# Residue swaps in a minibinder against a Caudoviricetes phosphohydrolase

The target is a phosphohydrolase from Caudoviricetes.

Target sequence: MWKNQEGDKAMTRSPKLEMKAMLFAADAHENQVRKYTGEPYIRHSIEVTSILSTYFPDDSIILAAAALHDVIEDCGVIRETLEDVFGHEVAHLVDEVSDKFSDPVHGNRAKRKALEAHRLSHCSIRAQNIKLADFLSNFPSILFHDESFAKLYAKEKRYLINLFDPKVNPLLLTRVKNMIEYAEKRFTN

Starting binder: NKKLEKELKKFIKEGEELQKMGNNFDLEELKEQLAKVIKRAIKESKKENLKIILEWVLGMIRDGDDKEDFRIMIKDVAEFKKLILKKLRKKQKK

All structures and effects on binding described here are computational predictions, not measurements.

## N49->H, I52->L and K87->R

The mutant combining N49->H, I52->L and K87->R has weaker predicted binding than the starting binder, which remains the current lead. In the lead's helix 3, N49 hydrogen-bonds to the backbone of target A26, and I52 rests against target P40, I42 and R43. In helix 4, K87 forms a salt bridge with target D27. The mutant cannot be placed reliably, so its contacts are unknown and no single swap can be blamed.

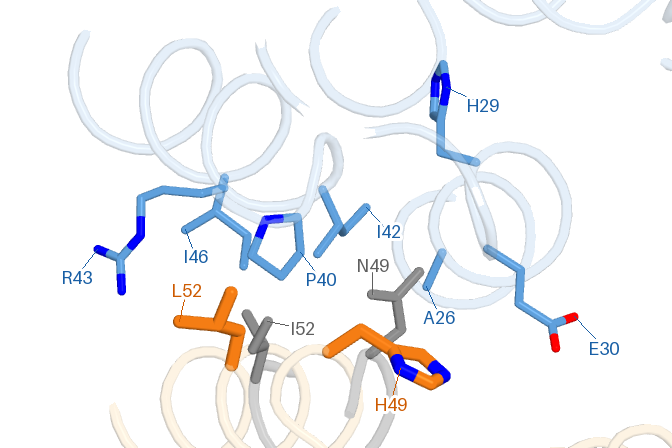
I52->L and N49->H near target A26, P40, I42 and R43, with old side chains gray, new ones orange and target residues blue. Only one of the repeated predictions is pictured each time, with dashes for its possible hydrogen bonds; some don't hold up in repeat predictions, and the text doesn't count them.

## L50->A, D69->N and E79->H

With L50->A, D69->N and E79->H, predicted binding is weaker. Binder L50 in helix 3 and E79 in helix 4 have no lasting contact with the target, and D69 only grazes target R13. The mutant's placement is uncertain, and the old contacts do not explain the loss.

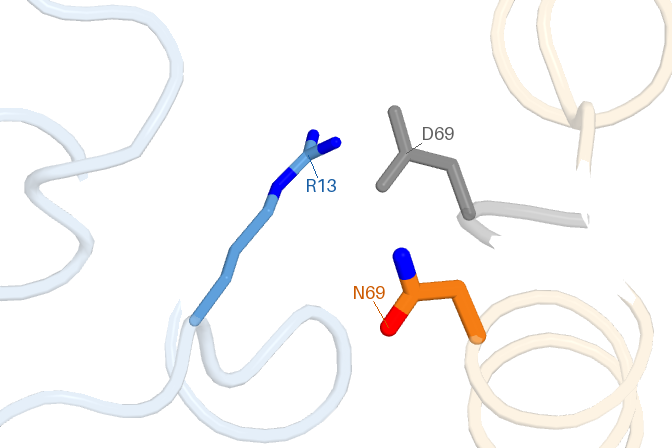
D69->N beside target R13.

## N49->E, W56->Y and E79->Q

Together, N49->E, W56->Y and E79->Q make predicted binding much weaker. Binder W56 in helix 3 lies against a hydrophobic patch formed by target M19, M22 and I46. Tyrosine may cover this patch less well, and glutamate cannot donate the hydrogen bond that asparagine can. Both ideas are inferences, since no dependable bound structure emerges.

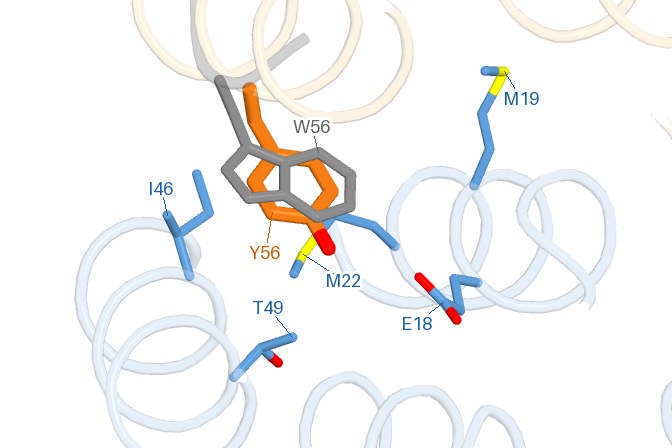
W56->Y with target E18, M19, M22, I46 and T49.

## L50->P

The single swap L50->P gives much weaker predicted binding and leaves the binder's position unresolved. Binder L50 has no persistent target contact to lose, but proline lacks the backbone NH that a helix uses for hydrogen bonding. It may distort helix 3 between the contacting residues N49 and I52.

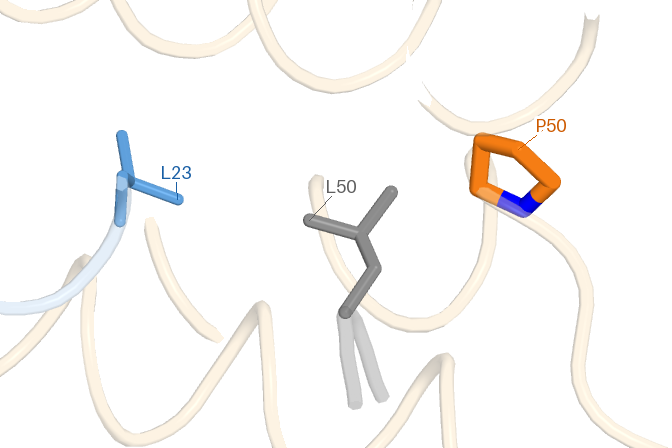
L50->P near target L23, with the mutant overlaid on the earlier design's pose.

## N49->G

Predicted binding is essentially unchanged by N49->G, and the swap is not kept. Glycine gives up the hydrogen bond to target A26 and only brushes target P40 and I42, while binder I53 loses touch with target M22 and I46. The asparagine's hydrogen bond therefore seems dispensable.

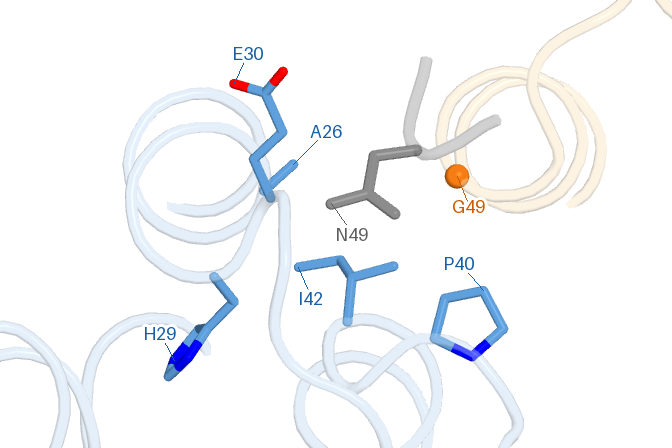
N49->G among target A26, H29, E30, P40 and I42.

## N49->K

N49->K yields much weaker predicted binding than the current lead. Asparagine sits against target A26 and I42, whereas the lysine mutant finds no well-defined placement. Because glycine is tolerated, the likely problem is fitting a long, charged side chain here, more than losing the hydrogen bond.

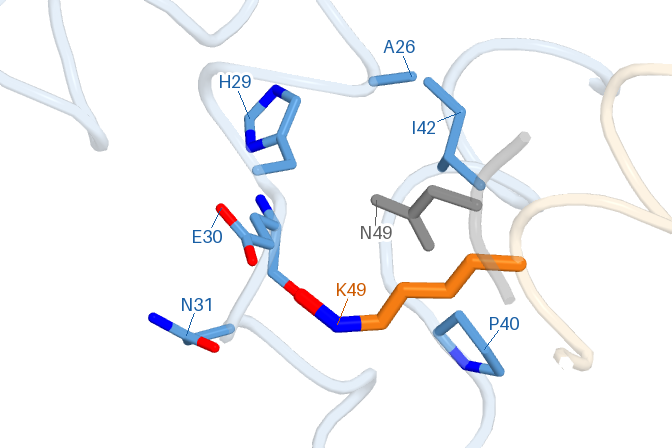
N49->K near target A26, E30, N31 and I42.

## L50->M

With L50->M, predicted binding stays about level, and the current lead is retained. Methionine makes a glancing contact with target L23, while binder I53 loses its contact with target I46. Methionine suits a helix, so its tolerance supports a backbone explanation for the proline result.

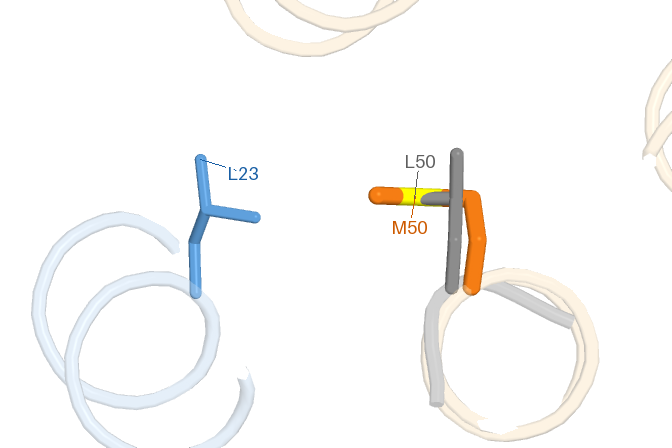
L50->M beside target L23.

## N23->G, L34->F and E48->R

The mutant carrying N23->G, L34->F and E48->R shows stronger predicted binding and becomes the current lead. Binder E48 in helix 3 only skims target P40, but arginine settles against that proline and hydrogen-bonds to the backbone of target E30. Binder N49 also gains packing against target A26.

Binder positions 23, in a loop, and 34, in helix 2, have no stable target contact before or after. Arginine is thus a plausible contributor, although no mutant isolates it.

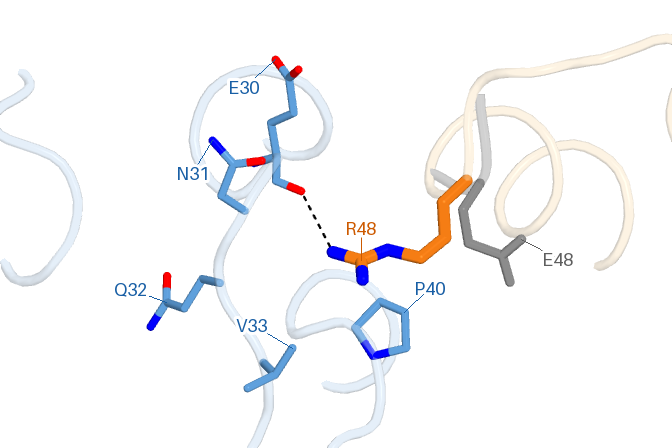
E48->R with target E30, N31, Q32, V33 and P40.

## R48->A, E55->W and I84->K

Predicted binding becomes much weaker with R48->A, E55->W and I84->K. These swaps remove the arginine that reaches target E30 and P40, eliminate a salt bridge to target R43, and put a charge where helix 4 meets the hydrophobic target L23. Any of them could matter, and the new contacts cannot be assigned.

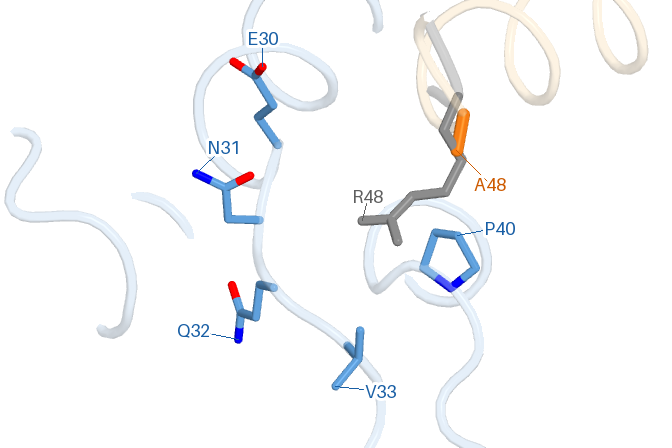
R48->A near target E30, Q32 and P40.

## R48->I, I52->W and F80->V

Combining R48->I, I52->W and F80->V leads to much weaker predicted binding, without a trustworthy model of the complex. Isoleucine cannot reproduce arginine's hydrogen bond to target E30, and tryptophan may crowd target P40, I42 and R43. In helix 4, valine may fall short of target M19 and L23, which phenylalanine covers. These effects cannot be separated.

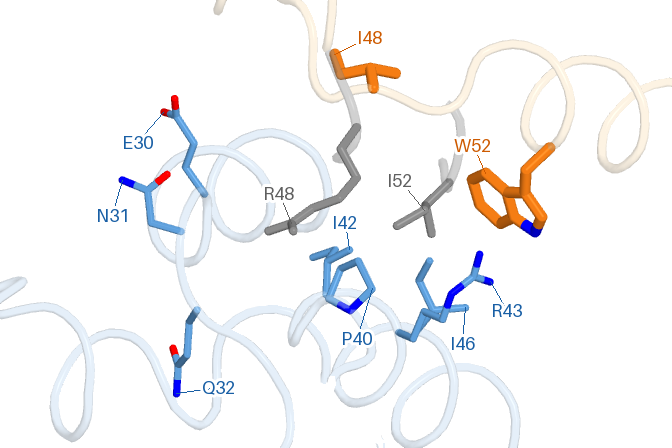
I52->W and R48->I near target E30, P40, I42 and R43, with the mutant overlaid on the earlier design's pose.

## I52->L

On its own, I52->L makes predicted binding much stronger, and this mutant becomes the current lead. Leucine keeps the contacts with target P40 and I42 but leaves target R43. Binder K47 gains a salt bridge to target E30, while binder W56 and M73 reach target E18 and P15, respectively. Binder R48 loses its hydrogen bond to target E30, N49 its packing against target A26, and E55 its salt bridge to target R43.

The different branching may let the helices settle more favorably. This swap is also part of the first mutant, where its companions or the earlier background may mask the benefit.

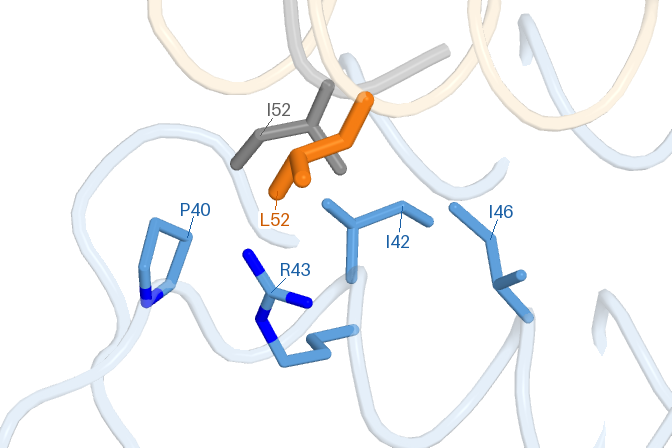
I52->L with target P40, I42, R43 and I46.

## L52->V, D76->E and L83->M

Predicted binding is stronger again with L52->V, D76->E and L83->M, and all three pass into the current lead. Valine keeps target I42 and trades target P40 for R43. In helix 4, aspartate contacts target P15 and K16, with a hydrogen bond to the latter's backbone, whereas the longer glutamate lies along target K16, M19 and K20. Its charge may suit those lysines. Methionine rests against target D27, where leucine only grazes target L23.

Binder N49 also moves from target A26 and I42 to target P40 and the E30 backbone. The gain cannot be credited to any one swap.

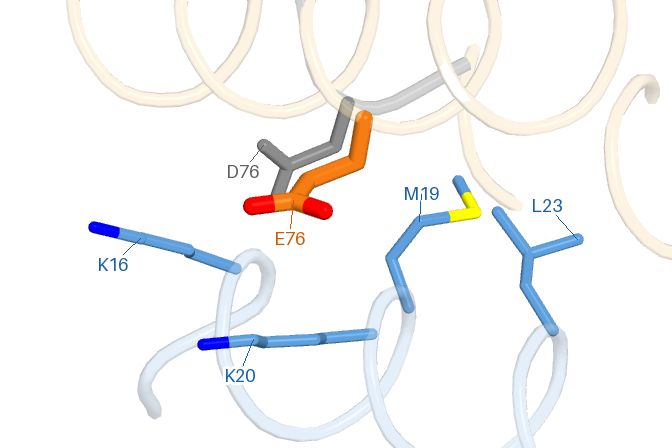
D76->E with target K16, M19, K20 and L23, with the old binder overlaid on the new pose.

## E68->P

E68->P alone results in much weaker predicted binding. Neither residue holds a target contact, yet the binder shifts. Its N49 returns from target E30 and P40 to target A26 and I42, R48 regains its hydrogen bond to target E30, and D69 leaves target P15. Proline may alter the backbone early in helix 4, changing how the contacting helices meet the target.

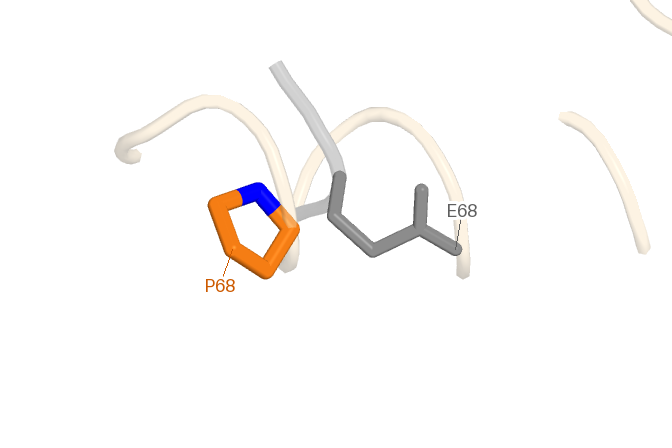
E68->P, with the old binder overlaid on the new pose and no target residue close enough to draw.

## E68->P, M73->V and F80->L

When E68->P accompanies M73->V and F80->L, predicted binding is much weaker than for the current lead. Valine loses methionine's contacts with target P15 and M19, while leucine preserves phenylalanine's contact with target L23. The binder shifts again, with its R48 bonding to the backbone of target E30 and Q32. Since proline alone causes a large loss, the cost of the other swaps is unclear.

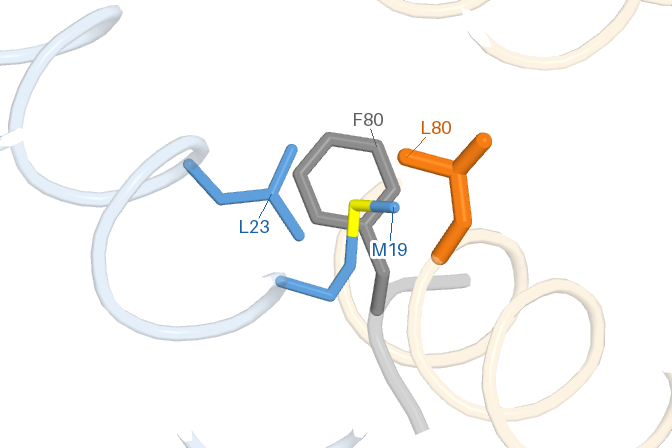
F80->L near target M19 and L23, with the old binder overlaid on the new pose.

## Q33->H, E68->P and E76->D

The mutant with Q33->H, E68->P and E76->D also has much weaker predicted binding. Binder position 33 in helix 2 stays out of steady contact, and the shorter aspartate touches target P15 instead of K16, M19 and K20. The accompanying shift resembles that of E68->P alone, so proline may account for the loss.

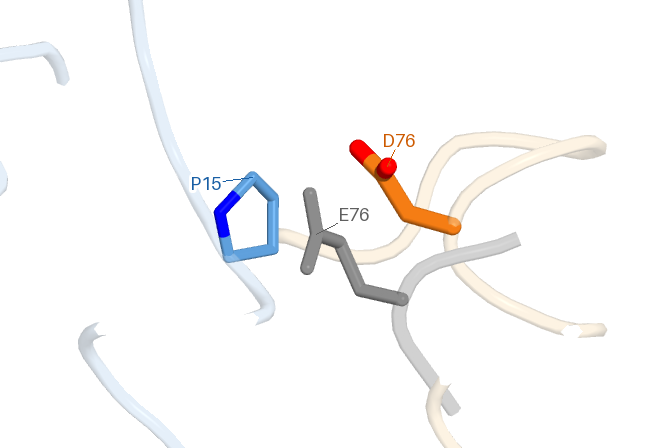
E76->D beside target P15, with the old binder overlaid on the new pose.

## The design with N23->G, L34->F, E48->R, I52->V, D76->E and L83->M

The best design overall carries these six swaps. Its predicted binding is much stronger than that of the starting binder, and its interface is modelled with confidence.

Final binder: NKKLEKELKKFIKEGEELQKMGGNFDLEELKEQFAKVIKRAIKESKKRNLKVILEWVLGMIRDGDDKEDFRIMIKEVAEFKKMILKKLRKKQKK

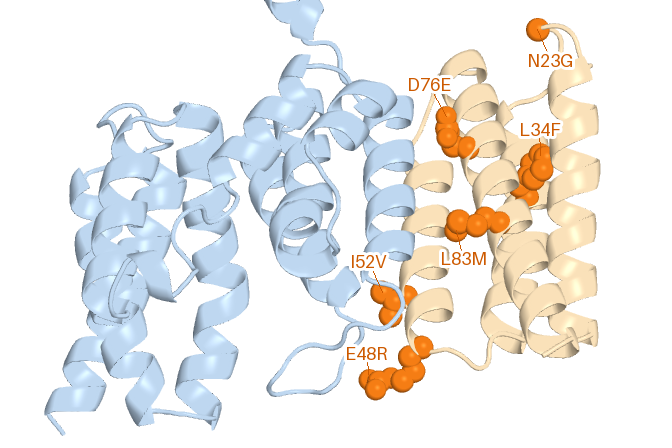
The whole final complex, with the target pale blue, the binder pale orange and side chains that differ from the start shown as orange spheres.

The predictions favor a hydrophobic face across binder helices 3 and 4. Binder W56 covers target M19, M22 and I46, with M60, M73 and V77 also gathering around target M19. Binder I53 and F80 meet target L23. Beside target I42, binder position 52 favors a modest aliphatic side chain: leucine, or valine in combination with E76 and M83.

Around this face, the favored design has complementary polar residues. Binder K47 and K87 pair with target E30, and K87 also with target D27. Binder R48 and N49 rest against target P40 and bond to the backbone of target G38 and E30, respectively, while binder E76 lies along target K16 and K20.

The predictions disfavor lysine at binder position 49, where asparagine or glycine is accepted. They also disfavor proline at helical positions 50 and 68, even though neither original side chain holds on to the target.